Editing a minibinder against a bacterial toxin

A tryptophan on one of the target's strands lay amid the binding site, with hydrophobic residues and a loop rich in lysine and arginine nearby. The target was a bacterial toxin, or possibly one domain of it, and the binder was a helical protein of 63 residues.

Target sequence: MARLDAYPLVRVTWHDAYTLGNNEWRDLDDIKDEPCVVYSVGYWLKRKRSRHLVLIQSCADDEQVDNVLLIPMGMVKKVERLRIPHKPRKAR

Starting binder: NYSPAQQRQYNADLERFLKAFDKKFEGEDSPAELSAKFLDLFELFLEAFEEGKIDAFLAKYFN

The two are predicted to dock like this:
Amino acid sequence: MARLDAYPLVRVTWHDAYTLGNNEWRDLDDIKDEPCVVYSVGYWLKRKRSRHLVLIQSCADDEQVDNVLLIPMGMVKKVERLRIPHKPRKAR
Amino acid sequence: NYSPAQQRQYNADLERFLKAFDKKFEGEDSPAELSAKFLDLFELFLEAFEEGKIDAFLAKYFN
């Protein structure tokens, strides 16, 4: 696997499933149909023929990864590229 | 936010895009290169869906 910094770094806006409240009864009219909007940051990995996007949020020096988030592509609403601050050499 | 009908259309258009991408880039690139190419095209796909231009997008990049 290539080094993690060879992958694009992104912030993904996506909608997640969630449960409402605790174990109490609700009236049907009290159920709000609102999205659970999630913002997740990580290195973007596209696997062949996958229908999930993989965000890798941690990597050890031995190239093991942790905090791996798999986001169903159908739930993704926005992707924003993040630039790691890196001052290039001036060549002019 | 998408209505249920828009979400169904999004899922259908997404599947068309994913199949086209998988076919075009099957077995040629490193994982990092594949990820970068997918991100470039996925951003354009999202824009095309919002503009109602998925057929043109697919023809331009995959035919």
């Amino acid at each position: 696997m290539a080094r993690l910094d060879a992958y694009p770094l992104v912030r993904v806006t996506w909608h997640d499933a969630y449960t409402l409240g605790n174990n109490e009864w609700r009236d049907l009219d009290d159920i709000k149909d609102e999205p659970c909007v999630v913002y997740s940051v990580g290195y973007w990995l596209k696997r062949k023929r996958s229908r999930h996007l993989v965000l890798i949020q941690s990597c050890a020096d031995d190239e093991q990864v942790d905090n791996v988030l798999l986001i169903p592509m159908g739930m993704v609403k926005k992707v924003e590229r993040l630039r790691i601050p890196h001052k290039p050499r001036k060549a002019r | 936010n998408y209505s249920p009908a828009q979400q169904r259309q999004y899922n259908a258009d997404l599947e068309r895009f994913l199949k086209a991408f998988d076919k075009k880039f099957e077995g040629e690139d490193s994982p990092a290169e594949l990820s970068a190419k997918f991100l470039d095209l996925f951003e354009l796909f999202l824009e095309a869906f919002e503009e109602g231009k998925i057929d043109a997008f697919l023809a331009k990049y995959f035919n």

Every structure and binding effect described here was computed, and none was measured. In the starting model, the binder's first helix lay along target residues R51, M73, G74 and K77. Its second helix covered the tryptophan, W44, and stretched from the target's Y7 to its R81. Each step edited the best design so far, called the current lead. All edits refer to binder residues.

Step 1. By the model's reckoning, Y10L with E15Y gave a far weaker binder than the starting design. Y10 had rested against the target's G74 and hydrogen-bonded to the backbone of V76, while E15 had formed a salt bridge with target R51. Leucine lacks the hydroxyl and tyrosine lacks the charge, so either edit could have mattered. The variant could not be placed reliably on the target.

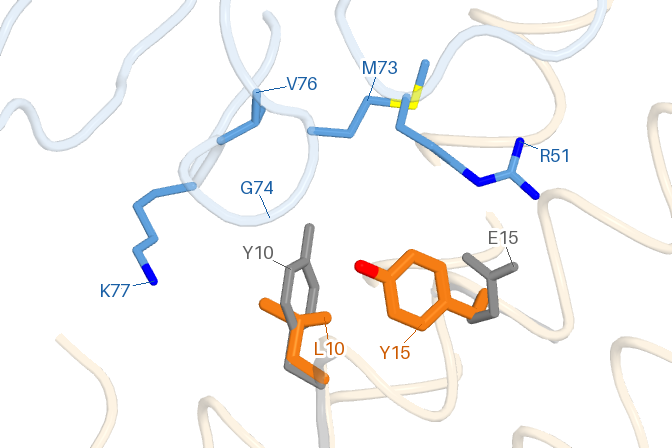
Y10L and E15Y laid onto the earlier pose near target R51, G74 and V76, with old side chains gray, new ones orange and target residues blue. The close-ups each come from a single predicted structure, whose polar contacts are dashed; the description keeps to bonds found in a majority of the models.

Step 2. With P31E in place, the binder was predicted to bind better. Proline, in the second helix, had only leaned against the target's Y7. Glutamate kept that contact, added a hydrogen bond to Y7 and formed a salt bridge with target R47, so an acid appeared well suited to this edge of the basic loop. The backbone of binder E26 also gained a hydrogen bond to target K48. This variant became the current lead.

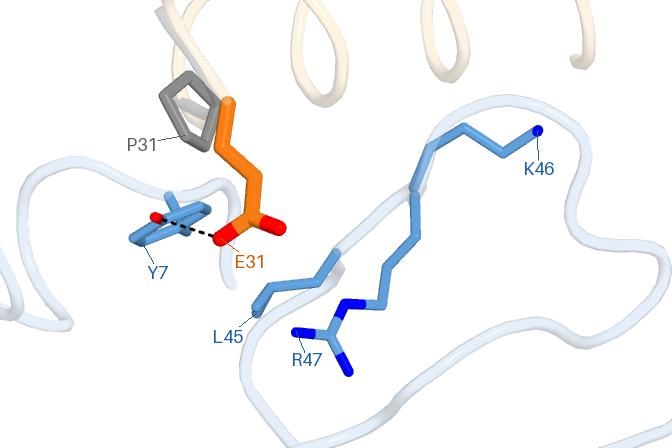
P31E beside target Y7, L45, K46 and R47.

Step 3. E26D and S35A together left a far weaker binder in the prediction. Serine had nestled among the target's Y7, W44 and L45 and hydrogen-bonded to the backbone of K46. Alanine, with no hydroxyl, made only packing contacts with P8 and W44. In the binder's loop, D26 and E28 both lost their backbone hydrogen bonds to target K48. The two effects could not be separated.

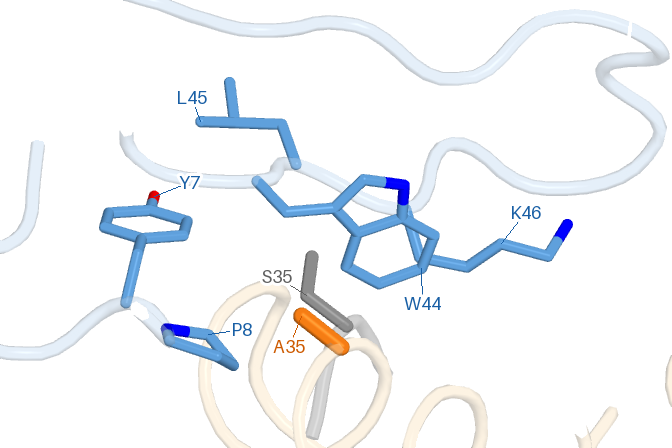
S35A among target Y7, P8, W44, L45 and K46.

Step 4. Per the model, K19V with E43Q lowered affinity sharply. K19, in the first helix, had only grazed target R51, whereas E43, in the second, had formed a salt bridge with target R81. Neither replacement held a steady contact, and the binder settled into a different pose, which made the loss hard to assign.

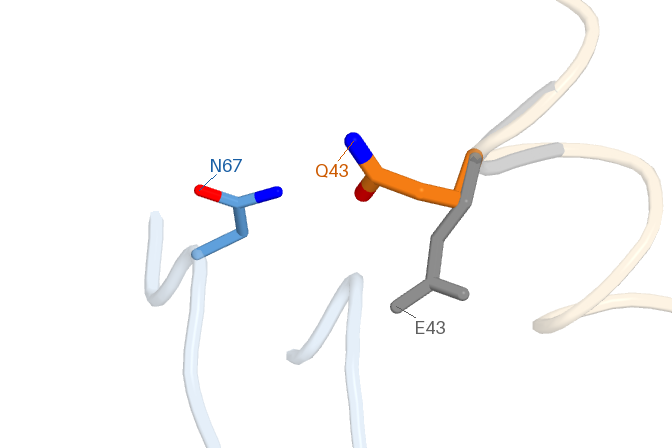
E43Q near target N67, with the old binder laid onto the new pose.

Step 5. N1Q was likely neutral for binding relative to the current lead. The terminal asparagine had brushed the target's H15 and P35, and glutamine made no lasting contact, suggesting that this position contributed little. The edit was not kept.

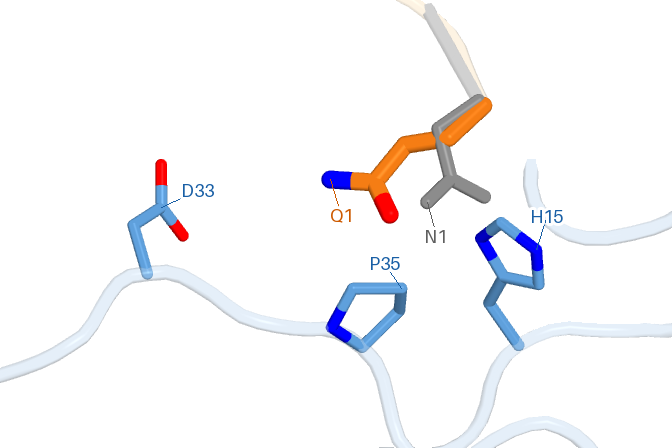
N1Q near target H15, D33 and P35.

Step 6. Predicted binding worsened with E26Q. The backbone hydrogen bonds from binder residues 26 and 28 to target K48 disappeared, as did the bond from binder D22 to the backbone of target R49. Glutamate's charge may have helped hold the binder's loop against this basic stretch. The same bonds had vanished in the variant carrying D26, so length may also have mattered.

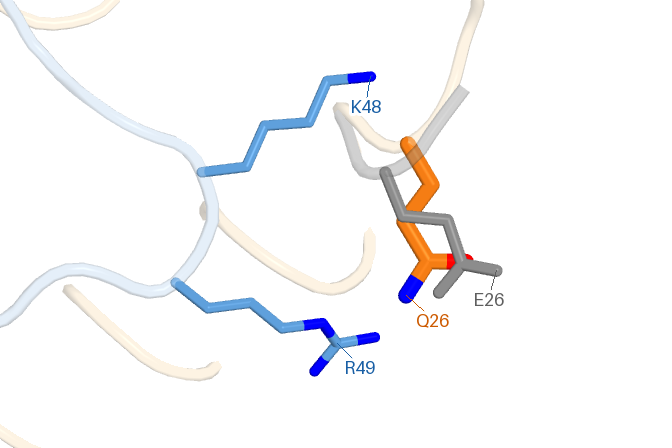
E26Q beside target K48 and R49.

Step 7. The K19F variant was modelled to bind about as well as the current lead. Phenylalanine, like lysine, made only glancing contact with target R51. The position seemed too peripheral to profit from an aromatic ring, and lysine stayed.

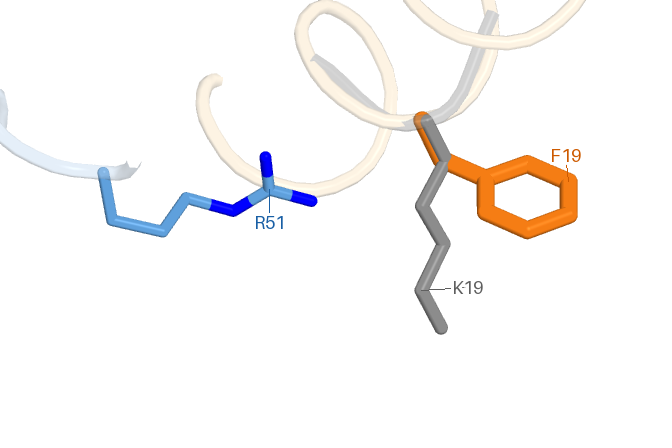
K19F near target R51.

Step 8. With S35V and D40F in place, the binder plausibly bound worse, according to the model. Valine could not supply serine's side-chain hydrogen bond, and phenylalanine could not replace the salt bridge from D40 to target R81. The binder moved to another pose, with V35 against the target's L4, D5 and Y43 and F40 without a steady partner.

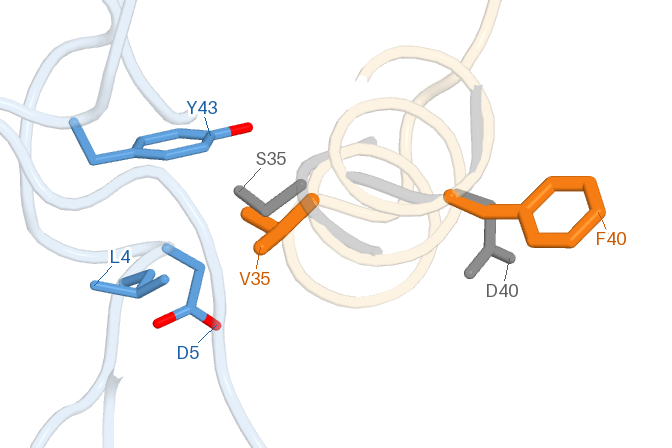
S35V and D40F with target L4, D5 and Y43, the old binder laid onto the new pose.

Step 9. E43I left the binder about equally good in the prediction. Isoleucine gave up the salt bridge to target R81 and just reached V79, while binder F38 and L39 gained contacts with target L53 and V10, respectively. The salt bridge thus appeared dispensable, perhaps offset by the added packing. The current lead kept E43.

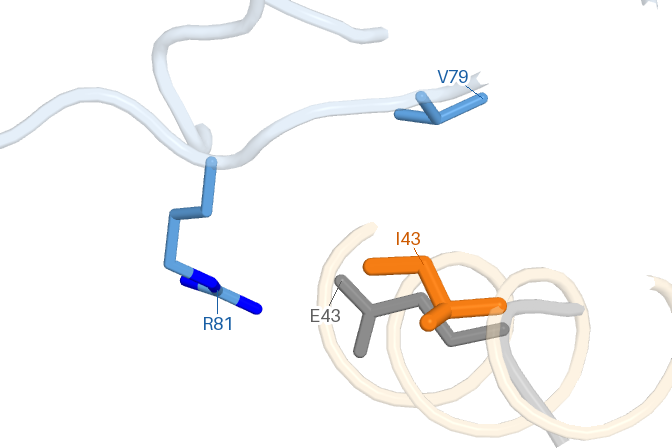
E43I beside target V79 and R81.

Step 10. Per the model, E43L greatly lowered affinity, and no reliable pose emerged. Leucine removed the same salt bridge to target R81 as isoleucine had, so lost charge alone could not account for the result. The contacts did not explain why two such similar side chains fared so differently.

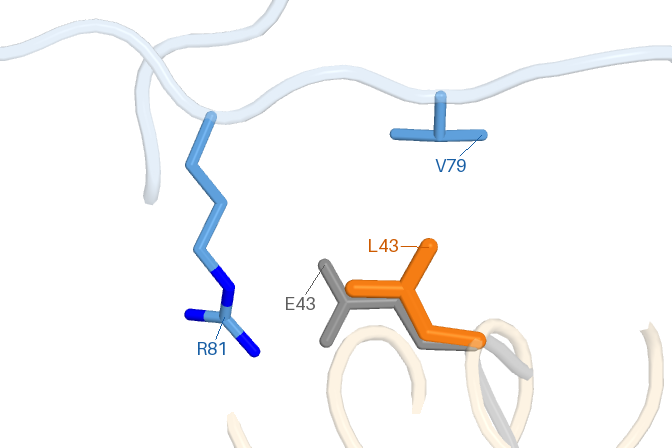
E43L laid onto the earlier pose near target V79 and R81.

Step 11. F42M was predicted to be roughly neutral for binding. Phenylalanine, in the second helix, had touched the target's W44, M73, V76 and V79. Methionine retained W44 and V76, and binder L39 picked up target V10. A flexible hydrophobic side chain apparently served this patch adequately, but the edit was not carried forward.

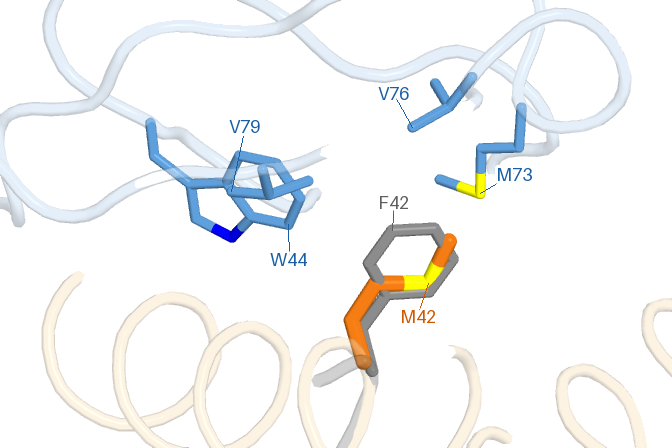
F42M against target W44, M73, V76 and V79.

Step 12. Computed binding held with E15D and F38M. The shorter aspartate lost the salt bridge to target R51, while methionine kept phenylalanine's contacts with target W44 and K46 but not M73. Contacts around binder S35 also shifted. Neither that salt bridge nor the ring at 38 seemed essential, and the current lead was unchanged.

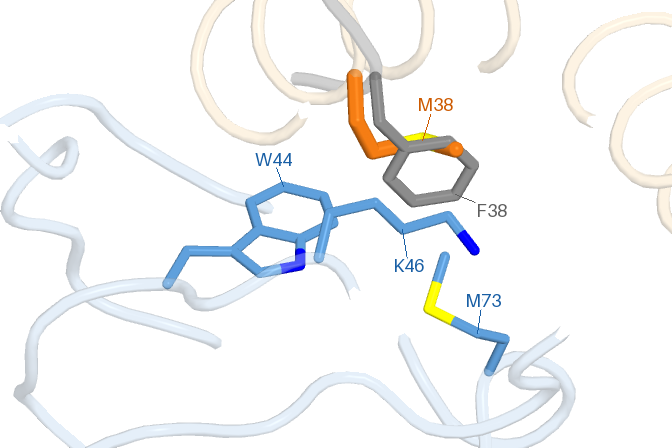
F38M against target W44, K46 and M73.

Step 13. By the model's reckoning, the S35E variant was a far weaker binder, and it could not be positioned with confidence. Serine had fitted closely among the target's Y7, W44 and L45 while bonding to the backbone of K46. Glutamate was probably too long, and too costly to bury, despite the basic residues nearby.

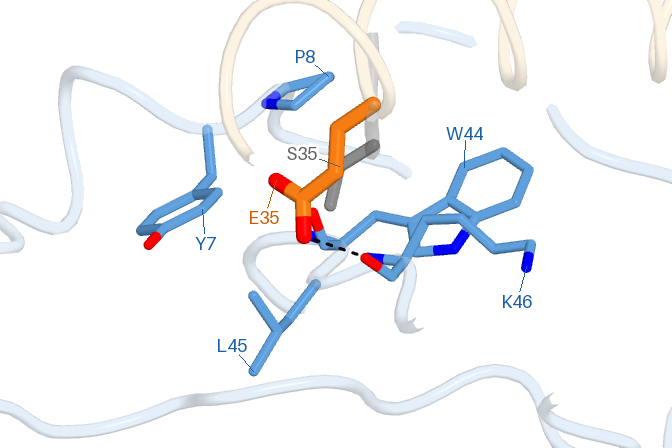
S35E among target Y7, W44, L45 and K46.

Step 14. With N1P and L18M in place, predicted binding was about the same. Proline made no steady contact at the terminus. In the first helix, methionine kept leucine's contact with target R51 and also reached M73, without evident benefit. Neither edit was kept.

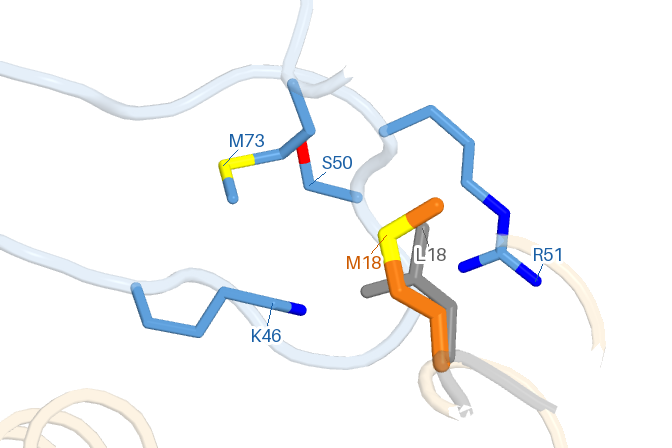
L18M near target K46, R51 and M73.

Step 15. G27Q with S35F left the binder far weaker in the model, with no dependable pose. Glycine, in the binder's loop, had only skimmed target K48, though its flexibility may have mattered. Phenylalanine probably overfilled the serine's niche beside target W44, in keeping with the other replacements there, but this pair did not isolate it.

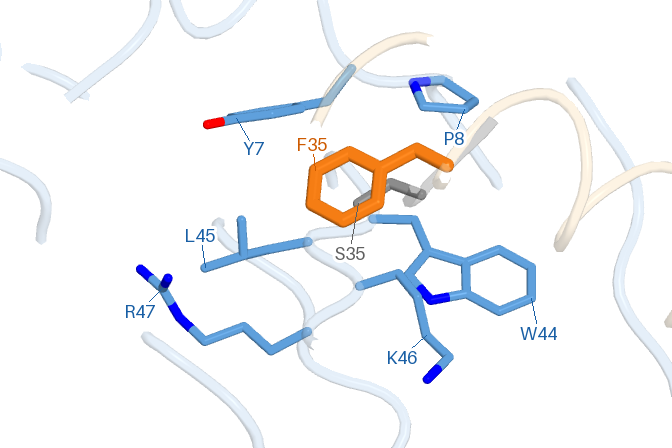
S35F among target Y7, W44, L45 and K46.

Step 16. Per the model, F25K with E43D lowered affinity. Aspartate kept the charge at 43 but lost the salt bridge to target R81. Lysine, at the end of the first helix, lost phenylalanine's faint contact with target K48, and binder residues 26, 28 and 34 also let go of K48. The added positive charge may have been unwelcome beside the basic loop, although either edit could have contributed.

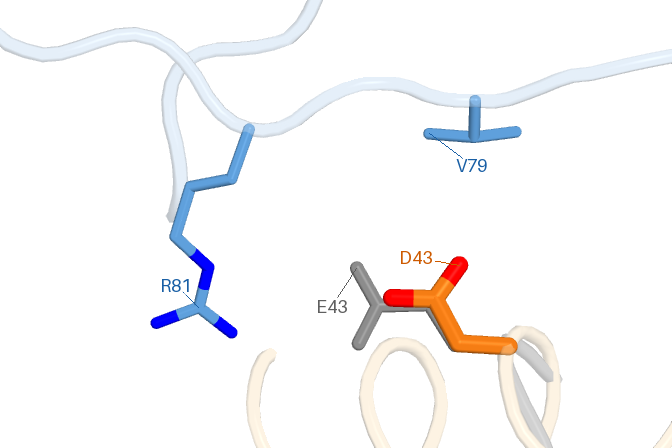
E43D beside target V79 and R81.

Step 17. L34F with A36I was predicted to benefit binding. In the second helix, leucine had lain against target K48 alone, whereas phenylalanine spanned K46, R47 and K48, whose long side chains offer nonpolar surface to a ring. Isoleucine packed against target P8, which alanine had scarcely reached. The added packing plausibly explained the gain, though neither edit was tested alone. Both passed into the current lead.

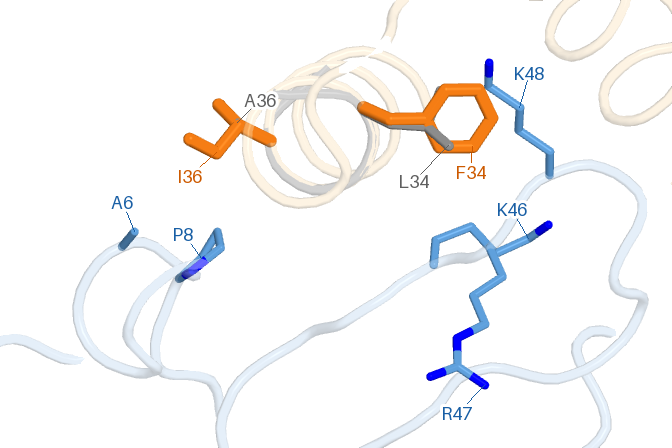
L34F and A36I against target P8, K46, R47 and K48.

Step 18. Predicted binding worsened with F25M and F34E. Methionine, like phenylalanine, only grazed target K48. Glutamate at 34 formed a salt bridge with K48 but surrendered the ring's broad packing, and the hydrogen bonds from binder D22, E26 and E28 to the basic loop were lost. The new charge pair apparently did not repay these losses, and the current lead stood.

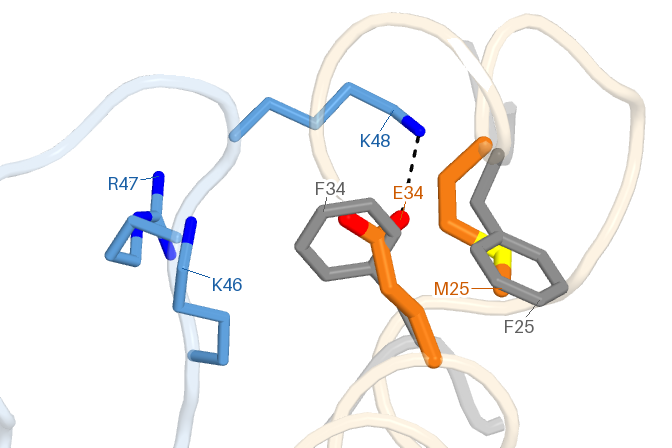
F34E and F25M near target K46, R47 and K48.

The best design was that of step 17, carrying P31E, L34F and A36I. It was predicted to bind far better than the starting design, and its interface was modelled with confidence.

Final binder: NYSPAQQRQYNADLERFLKAFDKKFEGEDSEAEFSIKFLDLFELFLEAFEEGKIDAFLAKYFN

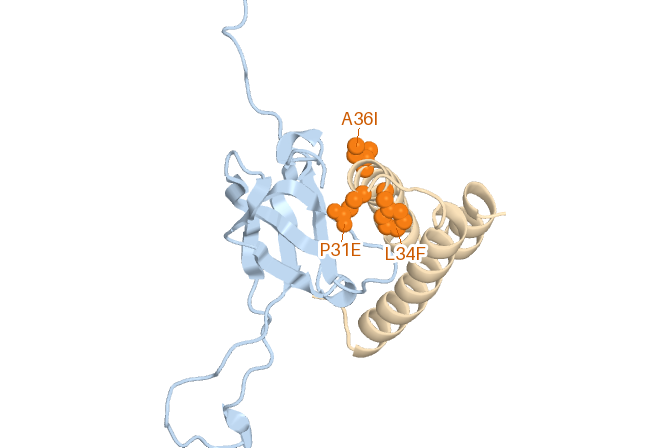
The final complex, with the target pale blue, the binder pale orange and the side chains that differ from the start as orange spheres.

The predictions favored a binder whose second helix covered the target's W44 and its neighbors with hydrophobic side chains at 38, 39 and 42, where methionine was tolerated at 38 or 42. They favored a small hydrogen-bonding serine at 35, since every variant that replaced it fared worse. Along the target's basic loop, they favored glutamates at binder positions 26 and 31, and an aromatic at 34 together with an isoleucine at 36 against target P8. The first helix contributed polar contacts from Q7, Y10 and D22, and binder D40 paired with target R81, though none of these was tested alone. Binder positions 1 and 19 showed no gain from editing.

The predictions argued against bulk or charge at 35 and against changes that loosened the hydrogen bonds to target K48 and R49. They also suggested caution at 43, where isoleucine matched glutamate but leucine fared far worse. Salt bridges alone were a poor guide, since those at 15 and 43 could each be lost without predicted cost, while the variant that gained one at 34 was modelled to bind more weakly.